# Fitting an antibody to a KTSC domain-containing protein

An arginine on one helix of this KTSC domain-containing protein meets both chains of an antibody Fv, with acidic side chains on one hand and hydrophobic ones on the other. All structures and effects here come from comparing computed models of the interface, not from measurement.

Target: MNLKPVSSSRMNAVGWENNTMFIKFKDGSVYAYMNVSESHYIDFINSPSLGSALARFDKIHPYHRV

Starting Fv: VH: QVQLVESGGGLVQPGGSLRLSCAASGLTFSEHLFNWVRQAPGKGLEWVSVIFLNGNAYYADSVKGRFTISRHNSKNTLYLEMNSLRPEDTAVYYCARFLNVVVFGMDVWGQGTTVTVSS VL: DIQLTQSPSSLSASVGDRVTITCQASQDIGEYLNWYQQKPGKAPKLLIYDGDYLHTGVPSRFSASGSGTDFTFTISSLQPEDIATYYCQHEDLREEITLTFGGGTKVEIK

Numbering runs sequentially along each chain. Antibody residues are marked VH or VL, and unmarked residues belong to the target.

The arginine, Arg56, forms salt bridges with VL Asp50 and VL Glu91. CDR-L3 lies along Lys59, while VH covers His40, Phe57 and Ile60. Each mutant is made from, and compared with, the best design so far, called the template. Changes are made in groups, so explanations of individual effects are inferences.

## Arg56, Lys59 and Ile60

What does VL E91Q+L93R do?

Result: It is predicted to impair binding severely. The complex cannot be modelled reliably, so the new contacts are unknown. VL Glu91 pairs with Arg56, and VL Leu93 lies against Arg56 and Lys59. Removing an acid and adding a base beside these positive residues is probably unfavorable.

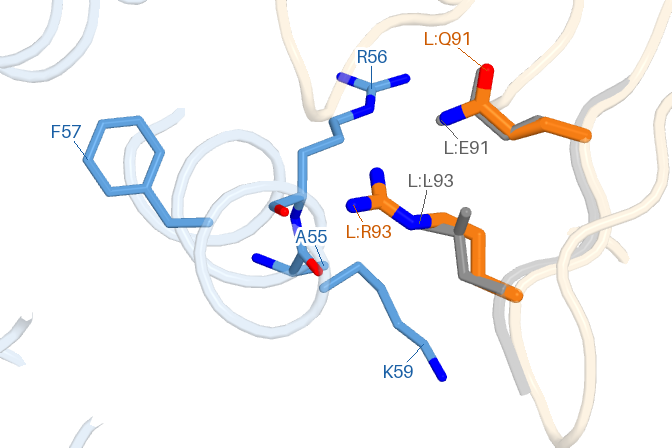
VL E91Q+L93R is laid onto the template's pose near Arg56 and Lys59, with old side chains gray, new ones orange and target residues blue. The close-ups each come from a single predicted structure, whose polar contacts are dashed; some don't hold up in repeat predictions, and the text doesn't count them.

How does VH F52W + VL E95Y fare?

Result: Predicted binding is reduced. VH Phe52 rests against Lys59 and Ile60, but tryptophan only grazes Lys59, perhaps being too bulky. VL Tyr95 keeps the backbone hydrogen bond to Lys59, while VL Ile97 loses touch with that lysine.

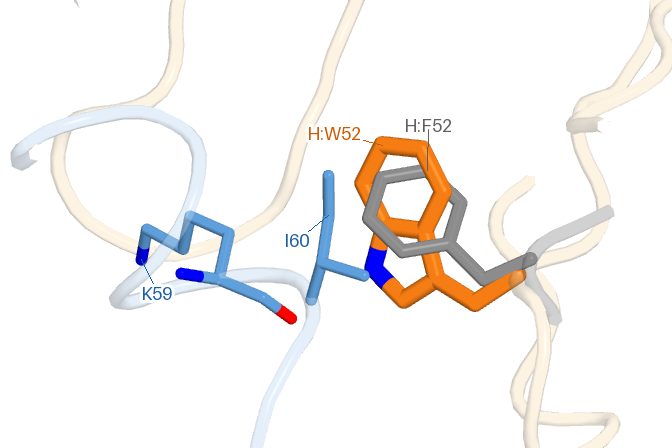
VH F52W is shown with Lys59 and Ile60.

What follows from VH L53F + VL D50E?

Result: This is a poorer predicted binder. VH Phe53 adds His40 to its Ile60 contact, and VH Val102 reaches Ser47, but VH Glu31 stops packing against His40. VL Glu50 keeps the Arg56 salt bridge. The contacts do not clearly explain the loss.

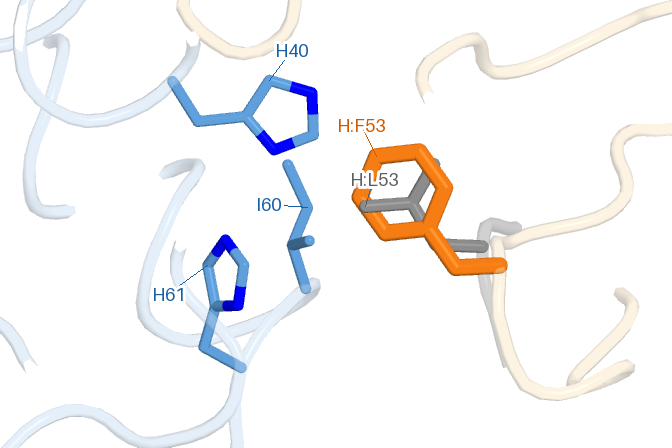
VH L53F is shown with His40, Ile60 and His61.

## From Asp43 across the interface

What is the effect of VH N100S + VL G51A?

Result: It is predicted to improve binding and becomes the template. VH Ser100 makes less contact with Asp43 than asparagine does, and VL residue 51 has no stable target contact in either form. Relieved crowding or a stiffer CDR-L2 could be responsible, but no new contact accounts for the gain.

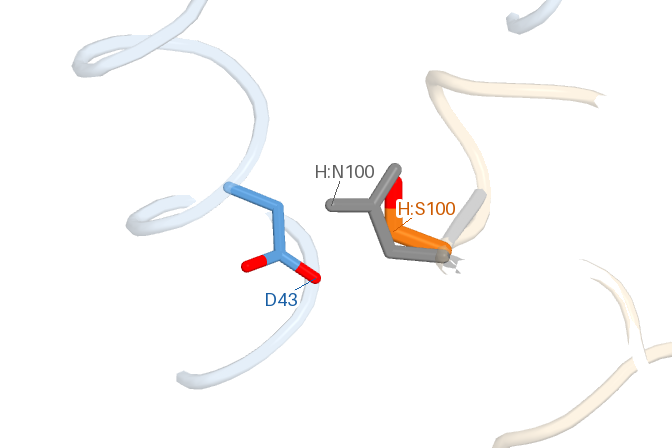
VH N100S is shown beside Asp43.

How does VH F52T + VL Y32F compare?

Result: The mutant is expected to be a stronger binder, and both changes are kept. VH Thr52 gives up most of the ring's contact with Lys59 and Ile60. The smaller residue may let CDR-H2 settle, since VH Leu53 now reaches His40 and VH Asn54 hydrogen-bonds to the Ile60 backbone. VL Phe32 touches Ser52 as well as Arg56, the tyrosine's partner in the template.

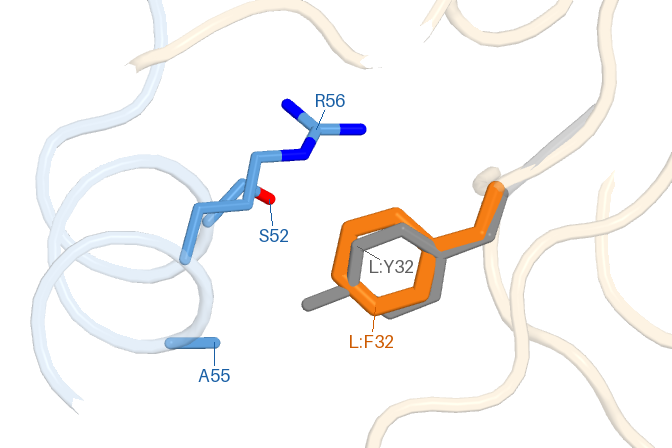
VL Y32F is shown with Ser52, Ala55 and Arg56.

What happens with VH L33M + VL Y53F+L93Q?

Result: Predicted binding is reduced. VH Met33 still meets Ile60, and VL Phe53 still meets Pro48. VL Gln93, however, loses leucine's close fit against Ala55, Arg56 and Lys59, along with its backbone hydrogen bond. A polar amide probably suits the hydrocarbon stems of these basic residues less well. Some VH contacts with His40 and Ile60 also disappear.

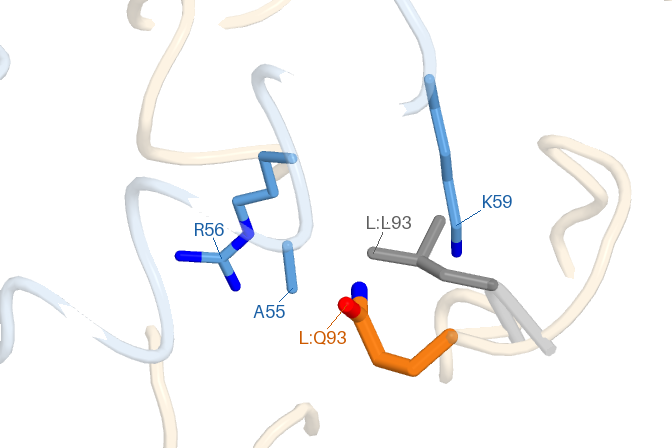
VL L93Q is shown with Ala55, Arg56 and Lys59.

What does VH L33V+V101T + VL R94S bring?

Result: This better predicted binder becomes the template. VH Thr101 has valine's shape but carries a hydroxyl, and it trades the Phe57 contact for a hydrogen bond to His61. VH Val33 stays on Ile60, joined by VH Thr52. VH Asn54 leaves the Ile60 backbone and meets Pro62, while VH Leu53 leaves His40. VL R94S removes a positive charge that brushes Lys59, which may also help.

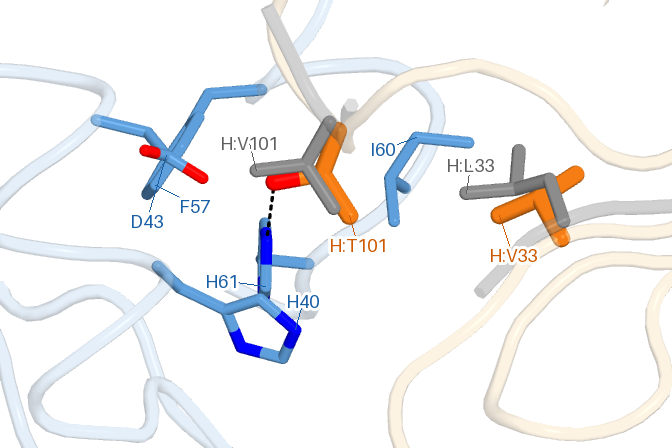
VH L33V+V101T is shown with His40, Phe57, Ile60 and His61.

## CDR-H3 and the edges of the site

What comes of VH E31Q+V102E?

Result: It is expected to be a much weaker binder. VH Val102 sits among Asp43, Phe44, Ala53 and Phe57. Glutamate loses Phe44 and puts a negative charge in a largely hydrophobic pocket beside an acid, the likely problem. VH Gln31 holds on to His40 but loses Ser37.

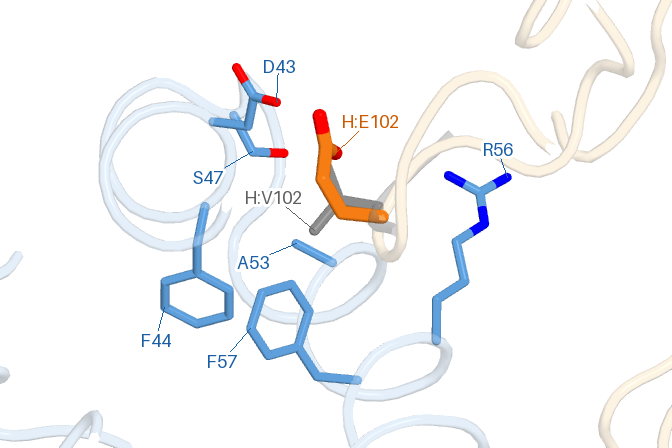
VH V102E is shown with Asp43, Phe44, Ala53 and Phe57.

Does VH N54Q + VL E96D make a difference?

Result: Predicted binding is essentially unchanged, and the template stays. Like the template's asparagine, VH Gln54 hydrogen-bonds to Asn35 and touches Pro62. Either acid at VL 96 only skims Lys59. These edge positions seem tolerant of a small change in length.

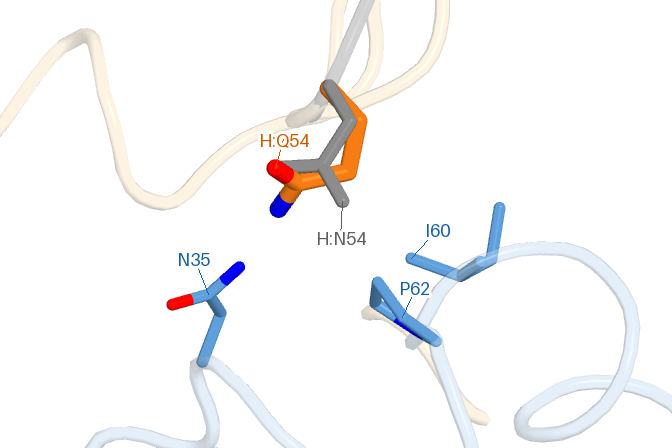
VH N54Q is shown with Asn35, Ile60 and Pro62.

How does VH S100L+V103F perform?

Result: Predicted binding is greatly reduced. VH Leu100 presses against Asp43, and VH Phe103 reaches Pro48, whereas the original residues only brush the target. VH Thr101 loses its hold on His61, hydrogen bond included. The added bulk may shift CDR-H3, and leucine is a poor partner for a carboxylate.

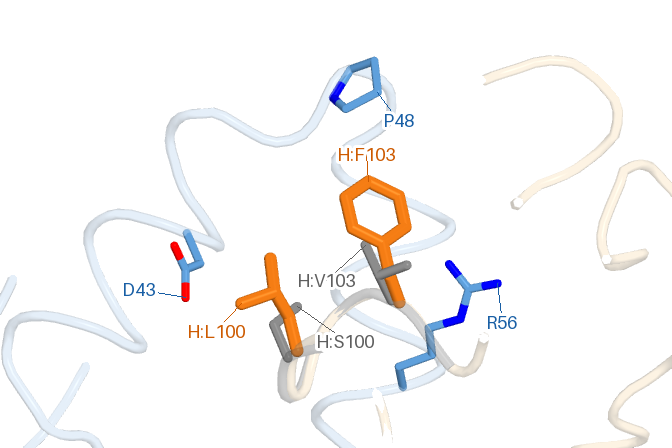
VH S100L+V103F is shown with Asp43, Pro48 and Arg56.

## The Arg56 helix and the histidines

What is the outcome of VL F32M+E91R?

Result: This is a far poorer predicted binder, with no dependable model of the complex. The ring against Ser52 and Arg56 is gone, and a salt-bridge partner of Arg56 becomes a like charge. Repulsion is the likelier cause, consistent with the earlier mutant lacking VL Glu91.

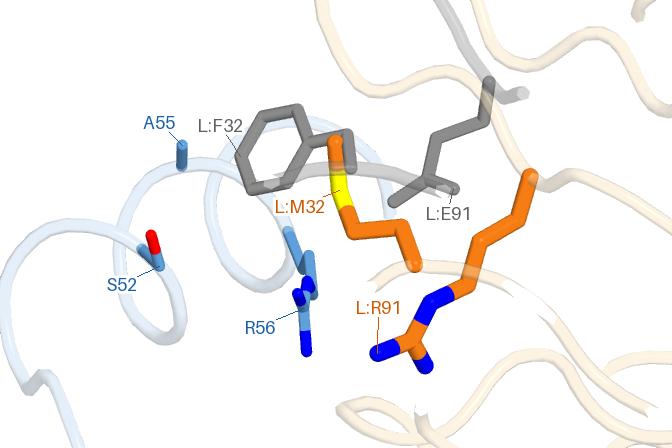
VL F32M+E91R is shown with Ser52, Ala55 and Arg56.

Where does VH E31P+T101A lead?

Result: It is predicted to impair binding. VH Pro31 keeps the backbone hydrogen bond to His40 but loses the packing against Ser37 and His40. VH Ala101 touches His40 and Phe57 but loses Ile60 and His61, having no hydroxyl to offer. VH Leu53 also leaves Ile60, and a restored bond from VH Asn54 to that residue's backbone apparently cannot compensate.

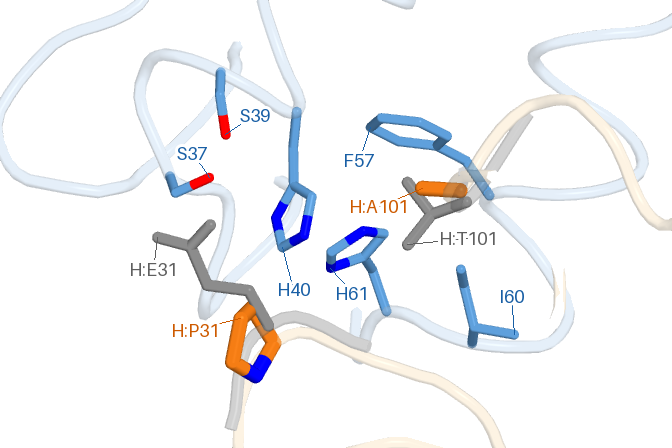
VH E31P+T101A is shown with Ser37, His40, Ile60 and His61.

What about VL F32N+Y53E?

Result: Predicted binding is about the same, so the template is retained. VL Asn32 replaces ring packing with a hydrogen bond to Arg56, while VL Glu53 largely gives up Pro48. Either both positions are permissive or a gain offsets a loss.

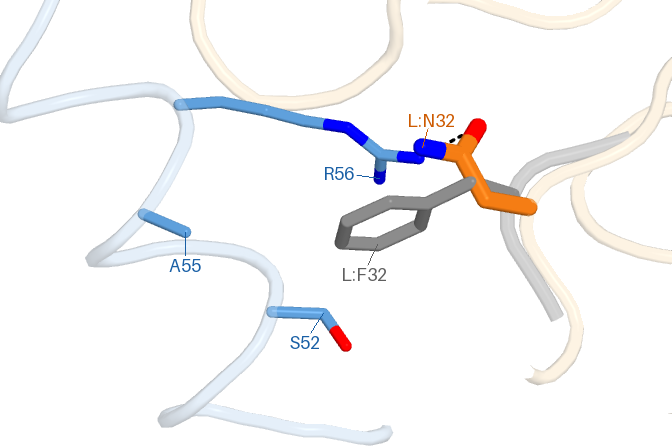
VL F32N is shown with Ser52, Ala55 and Arg56.

How does the interface respond to VH L53Y+F104W + VL L93W?

Result: A much weaker binder is expected. VH Tyr53 adds His40 and a hydrogen bond to His61, and VH Trp104 adds Lys59, among other gains. Yet VL Trp93 loses the backbone hydrogen bond to Lys59, VH Val33 leaves Ile60, and VH Asn54 leaves Asn35 and Pro62. The large rings may disturb the fit more than their new contacts repay.

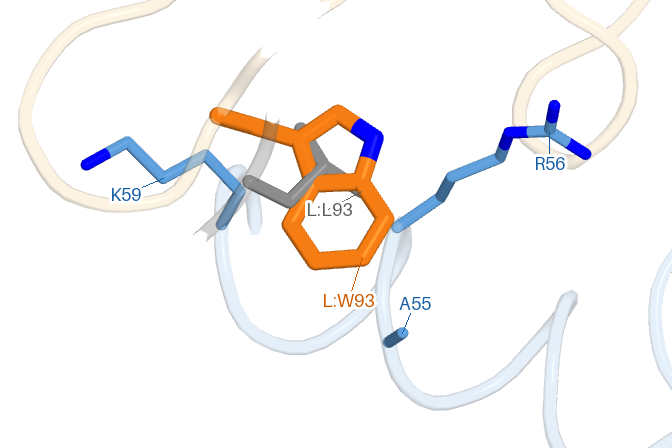
VL L93W is shown with Ala55, Arg56 and Lys59.

## CDR-L2 and its neighbors

What does VH V103S + VL D50V do?

Result: Predicted binding is reduced. VH residue 103 only grazes Arg56 in either form, but VL Val50 loses the salt bridge and finds no lasting contact. VH Val102 also loses its backbone hydrogen bond to Arg56, although VL Glu91 gains packing there. The aspartate may help position the arginine.

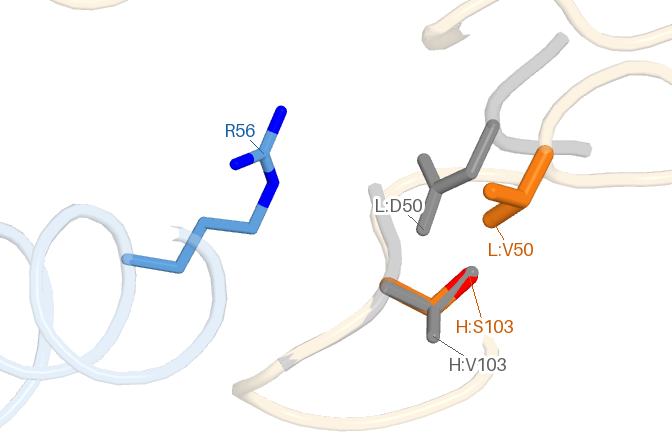
VH V103S + VL D50V is shown around Arg56.

How does VL D50F+E95D fare?

Result: It is predicted to impair binding. VL Phe50 exchanges the salt bridge for contact with Pro48 and Ser52, while VL Asp95 keeps the backbone bond to Lys59. Again VL Glu91 packs against Arg56 and VH Val102 loses its hydrogen bond, suggesting that nonpolar contact cannot replace this charge pair.

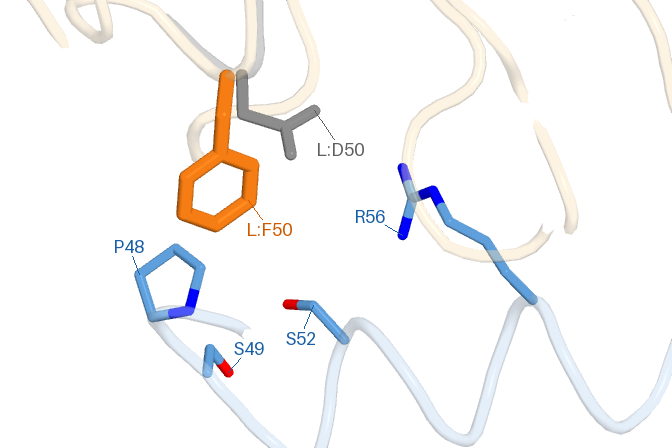
VL D50F is shown with Pro48, Ser52 and Arg56.

## What the target wants

The best design carries VH L33V+F52T+N100S+V101T and VL Y32F+G51A+R94S. Its interface is modelled with confidence, and it is expected to be a much stronger binder than the starting Fv.

Final Fv: VH: QVQLVESGGGLVQPGGSLRLSCAASGLTFSEHVFNWVRQAPGKGLEWVSVITLNGNAYYADSVKGRFTISRHNSKNTLYLEMNSLRPEDTAVYYCARFLSTVVFGMDVWGQGTTVTVSS VL: DIQLTQSPSSLSASVGDRVTITCQASQDIGEFLNWYQQKPGKAPKLLIYDADYLHTGVPSRFSASGSGTDFTFTISSLQPEDIATYYCQHEDLSEEITLTFGGGTKVEIK

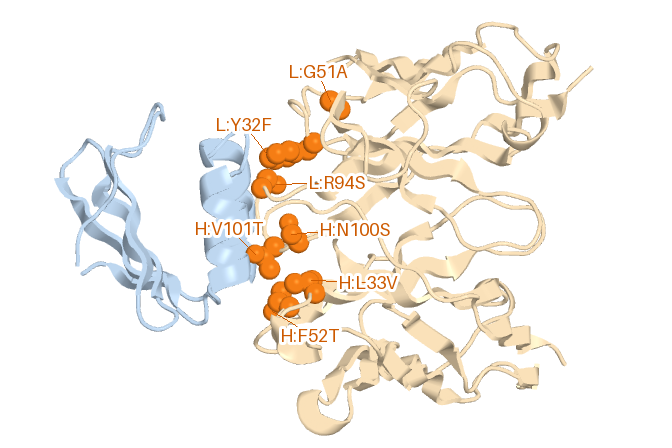
The final complex is shown with the target pale blue, the Fv pale orange and side chains that differ from the start as orange spheres.

The predictions favor acids around Arg56, namely aspartate at VL 50 and glutamate at VL 91, with VH Phe104 alongside. VL 32 accepts phenylalanine and apparently asparagine. Along Lys59 they favor leucine at VL 93 and preserved backbone hydrogen bonds from CDR-L3.

On the VH side, they favor hydrophobic Val102 against Phe44 and Phe57, Thr101 bonding to His61, and Glu31 against His40. Compact residues suit the Ile60 patch (VH Val33, Thr52 and Leu53), and small VH Ser100 suits the space beside Asp43.

The models argue against positive charge near Arg56 and Lys59, an acid at VH 102, and larger rings crowded into CDR-H2, CDR-H3 or VL 93. Since no change is tested alone, these preferences rest on patterns across mutants and on their contacts.